A binder for this site on an RNA polymerase sigma-70 factor from Bacteroidales had to match a largely helical surface on which lysines and small polar side chains surrounded a few hydrophobic residues. Covering such a surface displaces water from charged and hydrogen-bonding groups, which then need new partners. The starting design was a helical minibinder of 68 residues. All structures and effects described here were computed, with each effect drawn from a comparison of predicted interfaces, and none was measured.

Target sequence: MEQKSHGISDFEKLYSRYYPKMVRFVTAYVLTRTDAENIVQDIFLDLLEKENVGSINNLNAYLFRMAKNKSVDFLRHRIMREKKEDSIKDSMLREYNTLLYFIEKFDERDFSDEELNAVILRSIESLPEKCREIFVLNKLEGMKYAEIAEMMNLSENTVRNHIALAVKKLQKLLKDHPLLFLFLIS

Starting binder sequence: SEAEGRAKAKKMVQEIVAKLPPSATLDEVENALMKGFNDVKNSGKYDEDFLIYFLESIDDEMAALKAQ

Here is the predicted structure of the unmutated complex.
């Protein structure tokens, strides 16, 4: 009884934390928010039916890989179908091909979810303590700048500057993992 | 080193506050400190770690002033 109720609550928390982040990440590759929302909804439906979300190890790496793989599948299908039917503008087709090339070039195929999660944790742990706390609250837990500012007794401008500096440092630390970097900051 | 960077940032923040009149409000202090932060950032002389230390030193200074 409590396990069923706990499992539903865990899914709702996961959805609230990650749905907006995953839509932002997928939109960068599929160009329209509507397509991104459909893809992310399918990911969460699969999670609800196939996985105990409370027991997923390396959650950030797992969700990153699912979002990336679904984006690739979408791009490949859209390119093939629209070329065949000549129903898409040449400029949009060029953009889809560029995005697909980028994702496939930086594919994290040779890394396990555990290895990717270790990269994530080490990079975040390299941030100075206050900057790290603010980054985690905003980027991983989904708190807005105003909420963080009130909780930590800081101005919103101070919170914004901490996040900007954290992003800049993480970009350098994750230079070999640009897709993972984009997922974290989304 | 991190200890040297933090000490330098703290010293620079304290020097900004020391130049302000004793009558300065918390808003005036914060504005002066954020101007100092932006000047250091825009100078291009300092890396992200130093800028973070500088911002944390501002946070600490404002917290101490607010506790009074």
């Amino acid at each position: 009884m409590e396990q069923k109720s706990h499992g539903i609550s865990d899914f709702e928390k996961l959805y609230s934390r990650y749905y907006p982040k995953m839509v932002r990440f997928v939109t960068a590759y599929v160009l329209t928010r509507t397509d991104a929302e459909n893809i992310v909804q399918d990911i969460f439906l699969d999670l609800l039916e196939k996985e105990n979300v409370g027991s997923i190890n390396n959650l950030n790496a797992y969700l990153f890989r699912m979002a990336k793989n679904k984006s690739v599948d979408f791009l490949r299908h859209r390119i093939m179908r629209e070329k065949k039917e000549d129903s898409i503008k040449d400029s949009m087709l060029r953009e889809y091909n560029t995005l697909l090339y980028f994702i496939e070039k930086f594919d994290e195929r040779d890394f396990s979810d555990e290895e990717l999660n270790a990269v994530i944790l080490r990079s975040i742990e390299s941030l100075p303590e206050k900057c790290r706390e603010i980054f985690v609250l905003n980027k991983l837990e989904g708190m807005k700048y105003a909420e963080i500012a009130e909780m930590m007794n800081l101005s919103e401008n101070t919170v914004r500057n901490h996040i900007a500096l954290a992003v800049k440092k993480l970009q350098k630390l994750l230079k070999d993992h640009p897709l993972l970097f984009l997922f974290l900051i989304s | 080193s991190e200890a040297e960077g933090r000490a330098k940032a703290k010293k620079m923040v304290q020097e900004i506050v020391a130049k302000l009149p004793p009558s300065a409000t918390l808003d005036e202090v914060e504005n002066a400190l954020m101007k100092g932060f932006n000047d250091v950032k825009n100078s291009g002389k300092y890396d992200e770690d130093f800028l973070i230390y500088f911002l944390e030193s501002i946070d600490d200074e404002m917290a101490a002033l607010k506790a009074q």

The binder faced the target with its second and third helices. Each variant was made from, and compared with, the best design so far, termed the reference.

Asparagine in place of the binder's Glu30, in the second helix, left predicted affinity essentially unchanged. Glutamate had formed a hydrogen bond with target Ser155, whereas the shorter, neutral amide made no lasting contact. That bond therefore seemed to contribute little, and the starting design remained the reference.

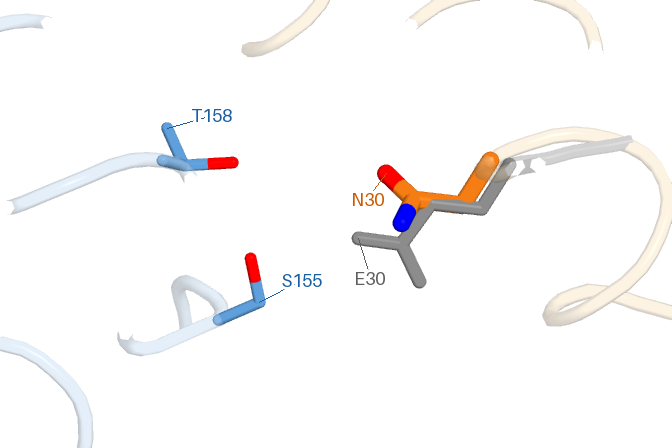
Asparagine in place of Glu30 near target Ser155 and Thr158, with the old side chain in gray, the new one in orange and target residues in blue. These views use one predicted model apiece and draw its polar contacts as dashes; the text follows the consensus of the predictions, so the two can differ.

With tyrosine in place of Glu30, predicted affinity increased. Tyrosine kept a hydrogen bond to target Ser155 and extended the bonding to Asn157 and Thr158, while binder Glu48 gained contact with target Lys169. A hydroxyl that can both donate and accept hydrogen bonds, held out on a rigid ring, plausibly suited this polar cluster. This variant became the reference.

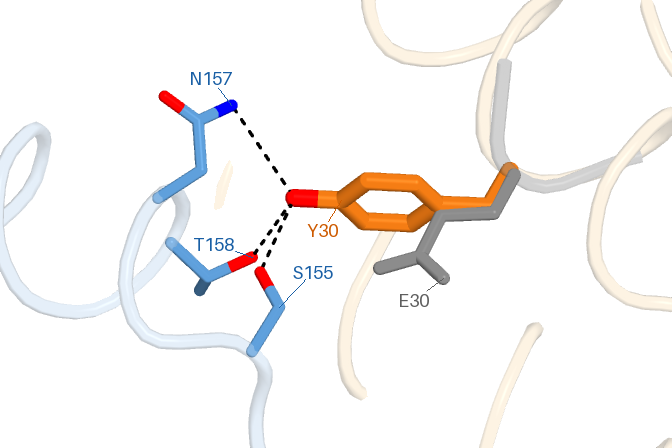
Tyrosine in place of Glu30, with target Ser155, Asn157 and Thr158.

Phenylalanine in place of Tyr30 caused a large predicted loss. The mutation removed only the hydroxyl that had bonded to target Ser155, Asn157 and Thr158, yet the binder could no longer be placed reliably. A bare ring may have covered these polar groups without replacing their bonds to water. Tyrosine was retained.

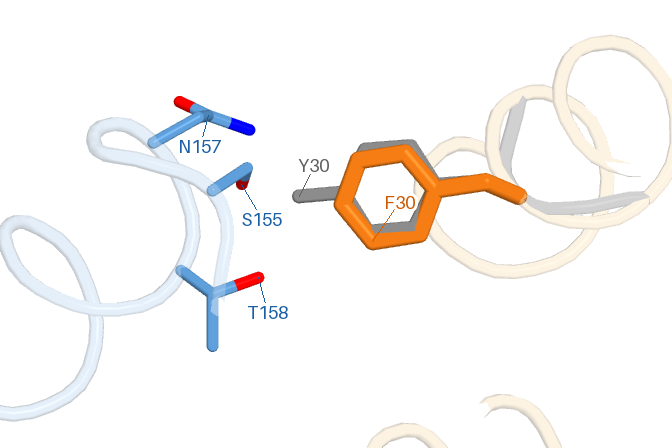
Phenylalanine in place of Tyr30, overlaid on the reference pose beside target Ser155, Asn157 and Thr158.

Alanine in place of Gly5, together with aspartate in place of Gln14, gave a predicted gain. Both positions lay in the first helix, and neither held a steady target contact before or after, although binder Tyr30 acquired a hydrogen bond to the backbone of target Thr158. The effect was presumably indirect, and this variant alone could not assign it to either mutation. Both were carried forward.

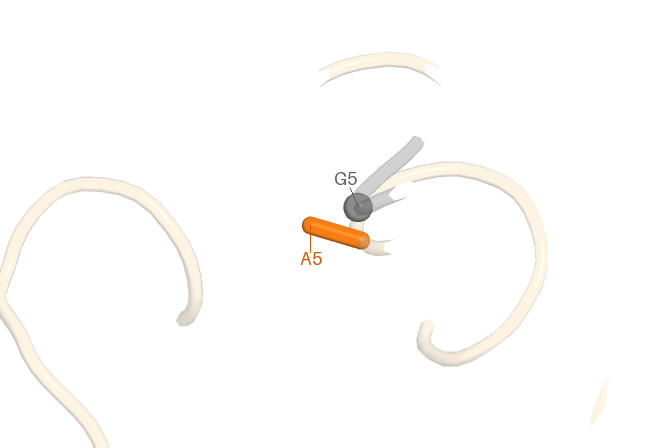
Alanine in place of Gly5, with no target residue close enough to be drawn.

Restoring glutamine in place of Asp14 made no appreciable difference to predicted affinity. Neither side chain engaged the target. This pointed to Ala5 as the likelier source of the preceding gain, perhaps because alanine stabilizes a helix better than flexible glycine does. The reference kept Asp14.

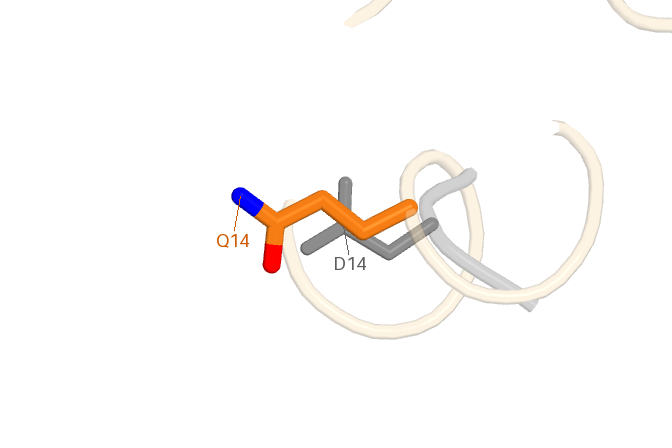
Glutamine in place of Asp14, with no target residue near enough to show.

The variant with arginine in place of Leu55, in the third helix, was expected to be a much weaker binder. Leucine had rested against target Asn161 and His162, and with arginine no dependable binding arrangement emerged. A long, positively charged side chain was probably hard to accommodate in the middle of the interface, so leucine stayed.

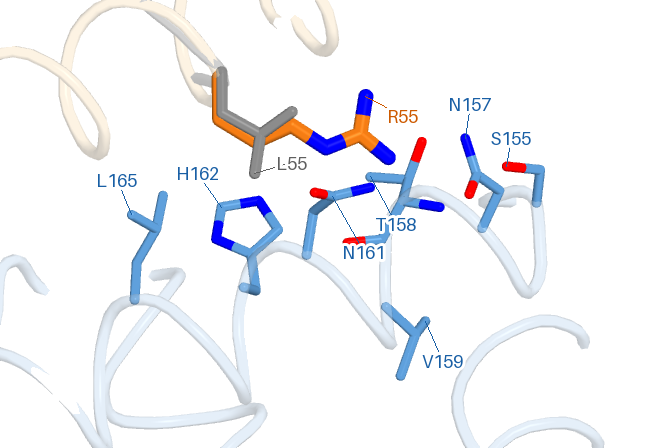
Arginine in place of Leu55, overlaid on the reference pose near target Thr158, Asn161, His162 and Leu165.

Predicted affinity decreased with histidine in place of Tyr30. Tyrosine's hydrogen bonds to target Ser155, Asn157 and Thr158 gave way to only marginal contact with Ser155 and Thr158. Although histidine is also aromatic and polar, its shorter reach apparently kept it from bonding in the same way. It was not adopted.

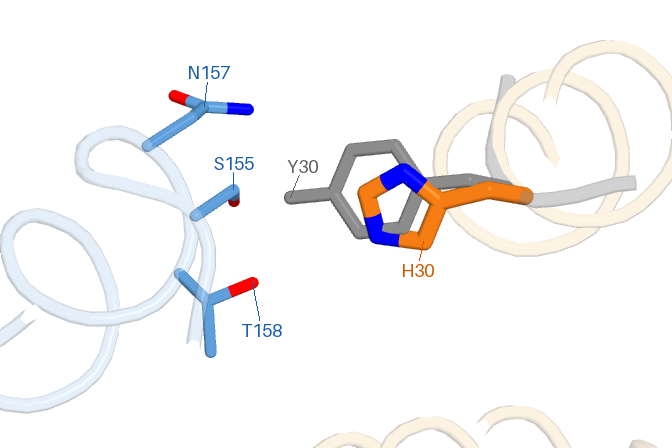
Histidine in place of Tyr30, with target Ser155, Asn157 and Thr158.

Glutamate in place of Phe37, in the second helix, was expected to reduce affinity sharply. The ring had lain against target Asn161 and Leu165, whereas glutamate only grazed Asn161, and binder Glu48 and Asp49 also lost their packing against target Lys169. A carboxylate was evidently a poor cover for the nonpolar leucine, even on a lysine-rich site. Phe37 was kept.

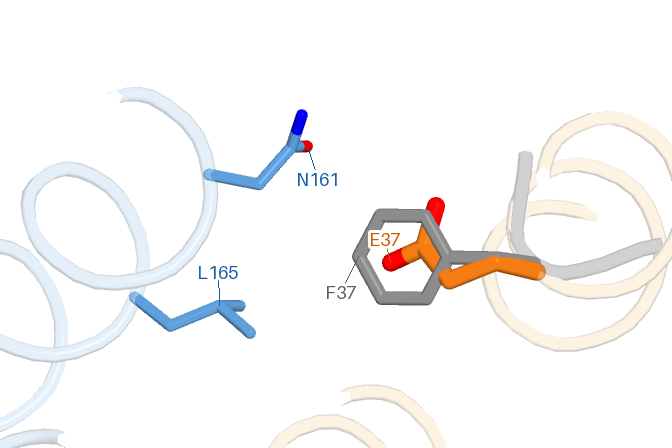
Glutamate in place of Phe37, with target Asn161 and Leu165.

Alanine in place of Ile52, in the third helix, was expected to enhance affinity. Isoleucine had contacted target Pro128, Cys131 and Leu165, of which alanine kept only Pro128. Binder Glu56 gained a hydrogen bond to the backbone of target Lys130, while Tyr30 lost its bond to the Thr158 backbone. The smaller side chain may have let the helix settle more favorably, an advantage that outweighed the lost packing. This variant became the reference.

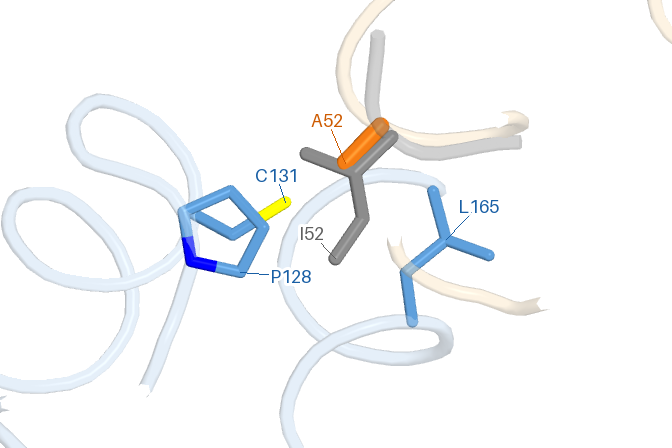
Alanine in place of Ile52, with target Pro128, Cys131 and Leu165.

Asparagine in place of the neighboring Leu51 was about neutral for predicted affinity. Leucine had packed against target Leu165, which asparagine scarcely reached. Binder Leu55 took up contact with Leu165 and Tyr30 regained its backbone bond, but Glu48 lost its salt bridge to target Lys168 and Asp49 its packing on Lys169. These shifts may have offset one another, and the reference was unchanged.

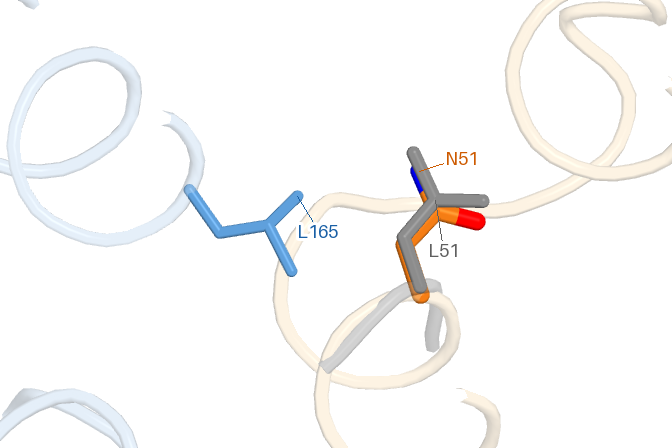
Asparagine in place of Leu51, with target Leu165.

Predicted affinity was far lower with lysine in place of Glu48. From the third helix, glutamate had lain against target Lys168, Lys169 and Lys172, forming salt bridges with Lys168 and Lys172. The variant had no well-defined position on the target, consistent with a charge reversal turning attraction into repulsion. Glutamate was retained.

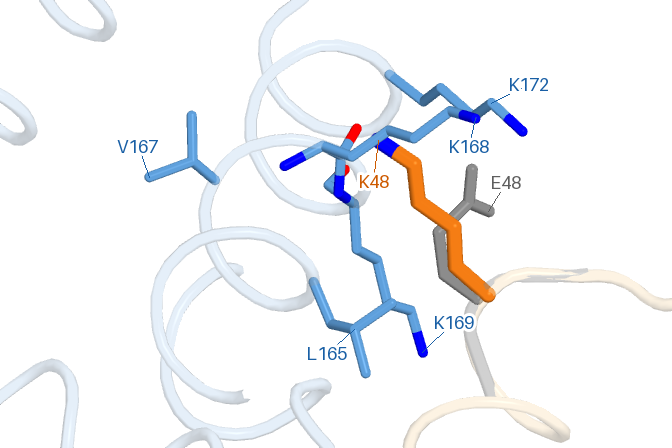
Lysine in place of Glu48, overlaid on the reference pose beside target Lys168, Lys169 and Lys172.

Lysine in place of Asp60, further along the third helix, produced a large predicted loss. Aspartate had made no persistent target contact, so direct contacts did not explain why the modelled complex became uncertain. Weaker long-range attraction to the positively charged site was one possibility. The mutation was discarded.

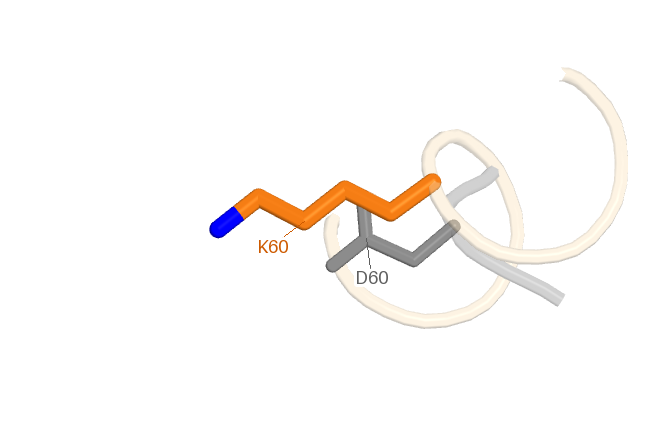
Lysine in place of Asp60, with no target residue close enough to be drawn.

With leucine in place of Lys66, near the end of the third helix, predicted affinity decreased steeply. Lysine had only brushed target Asn153, yet the variant could not be positioned with confidence. So slight a contact did not account for the result, and Lys66 was left in place.

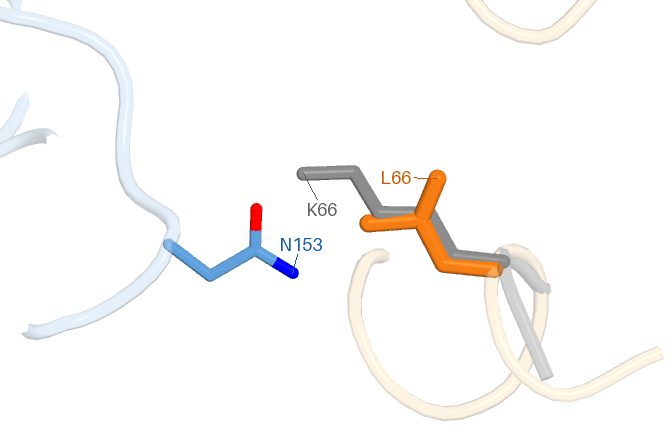
Leucine in place of Lys66, overlaid on the reference pose near target Asn153.

Tryptophan in place of Asp59 was expected to yield a far weaker binder. This third-helix aspartate had packed against target Lys130 and Leu154, with a salt bridge to Lys130 and a hydrogen bond to His162. Tryptophan gave no reliable complex, probably because it removed the charge and forced a bulky ring into a closely fitted site. Aspartate stayed.

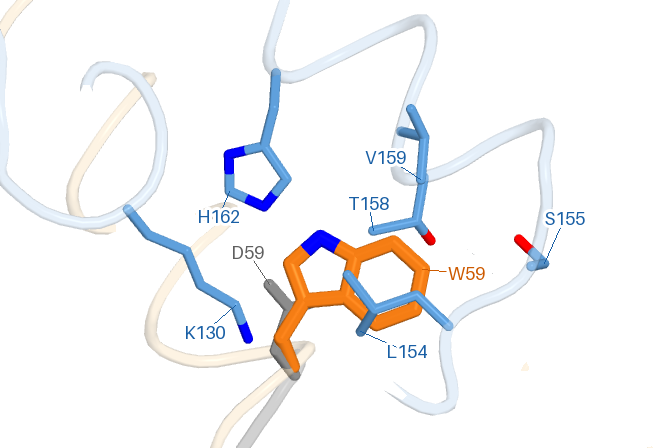
Tryptophan in place of Asp59, overlaid on the reference pose among target Lys130, Leu154 and His162.

Phenylalanine in place of Glu56, one helical turn earlier, left predicted affinity about level. Glutamate had touched target Lys130 and bonded to its backbone, whereas the ring spread across Pro128, Glu129, Lys130, Cys131 and His162. Binder Arg6 gained a salt bridge to target Glu129, while Asp49 and Tyr53 lost packing on target Lys169 and Pro128, respectively. Broader coverage seemed merely to repay what was given up, and the reference kept Glu56.

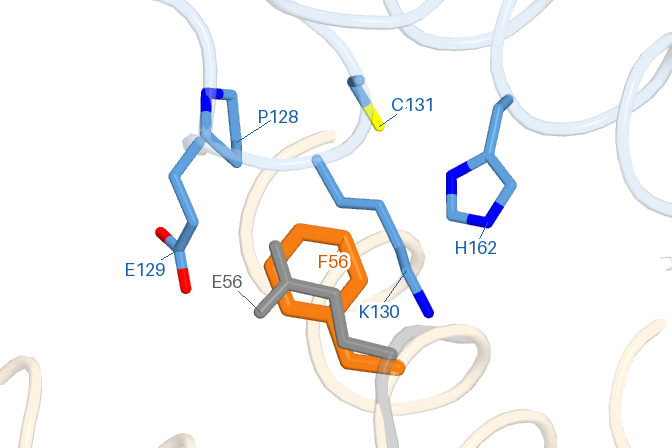
Phenylalanine in place of Glu56, with target Pro128, Glu129, Lys130, Cys131 and His162.

Glutamate in place of Asp59 led to a large predicted loss. The mutation preserved the charge and added only a methylene group, but the binder's placement became unreliable. Pairing with target Lys130 and His162 together thus appeared to depend on aspartate's exact reach, and aspartate was retained.

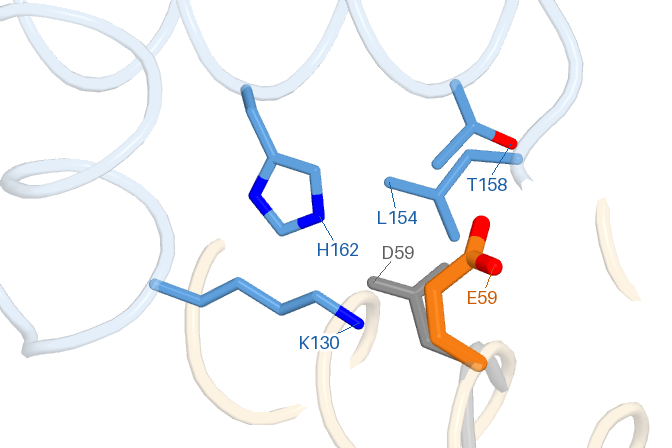
Glutamate in place of Asp59, overlaid on the reference pose with target Lys130, Leu154, Thr158 and His162.

For threonine in place of Asp59, predicted affinity was much lower. Threonine was closer in size to aspartate but could form no salt bridge with target Lys130, and no credible complex resulted. Taken with tryptophan and glutamate, this suggested that the position needed both a short side chain and a negative charge. The reference stood.

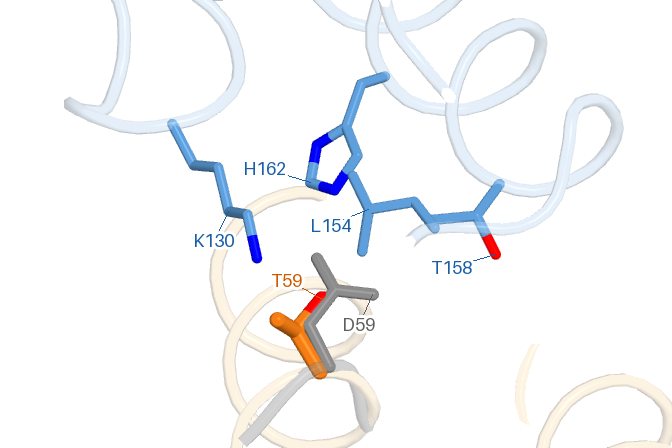
Threonine in place of Asp59, overlaid on the reference pose with target Lys130, Leu154, Thr158 and His162.

Tyrosine in place of Glu48 was expected to reduce affinity greatly. The salt bridges to target Lys168 and Lys172 disappeared, and the binder adopted a different pose in which tyrosine lay against target Pro178 and Phe181. As with lysine here, the result suggested that the carboxylate helped hold the binder at the original site. The mutation was not kept.

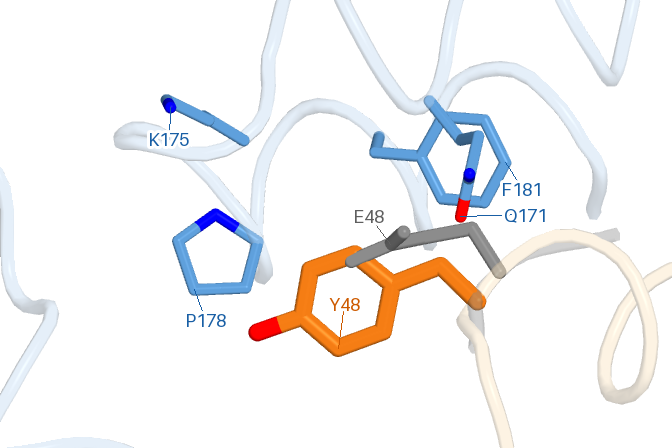
Tyrosine in place of Glu48, with the previous binder overlaid on the variant's pose near target Gln171, Lys175, Pro178 and Phe181.

The best design overall carried alanine in place of Gly5, aspartate in place of Gln14, tyrosine in place of Glu30 and alanine in place of Ile52. Its interface was modelled with confidence, and its predicted affinity was far higher than that of the starting design.

Final binder sequence: SEAEARAKAKKMVDEIVAKLPPSATLDEVYNALMKGFNDVKNSGKYDEDFLAYFLESIDDEMAALKAQ

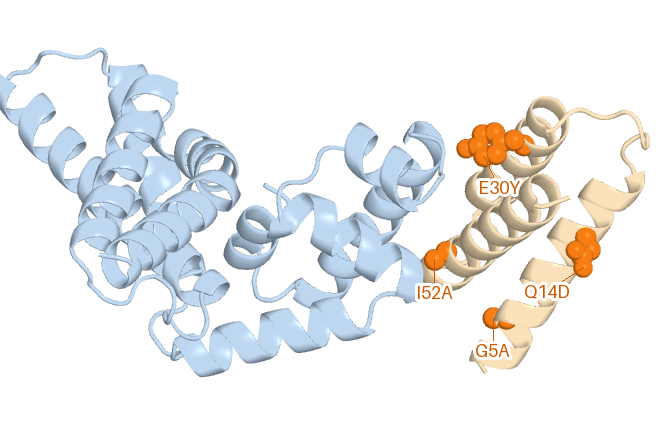
The final complex, with the target in pale blue, the binder in pale orange and side chains that differ from the start as orange spheres.

For this target, the predictions favored acidic anchors on either side of a hydrophobic center. Binder Glu48 paired with target Lys168 and Lys172, alongside Asp49 at Lys169, while position 59 needed aspartate specifically to meet Lys130 and His162. Between them, binder Phe37 and Leu55 covered target Asn161, His162 and Leu165, and alanine was preferred to isoleucine at position 52, opposite Pro128. At position 30, tyrosine best served target Ser155, Asn157 and Thr158. Binder positions 14, 51 and 56 tolerated the alternatives tried, and alanine probably helped at position 5. The predictions disfavored charged residues at positions 37 and 55, loss of either acidic anchor, and rings lacking tyrosine's hydroxyl at position 30. They also argued against lysine at position 60 and leucine at position 66, although the original residues there made little or no contact with the target.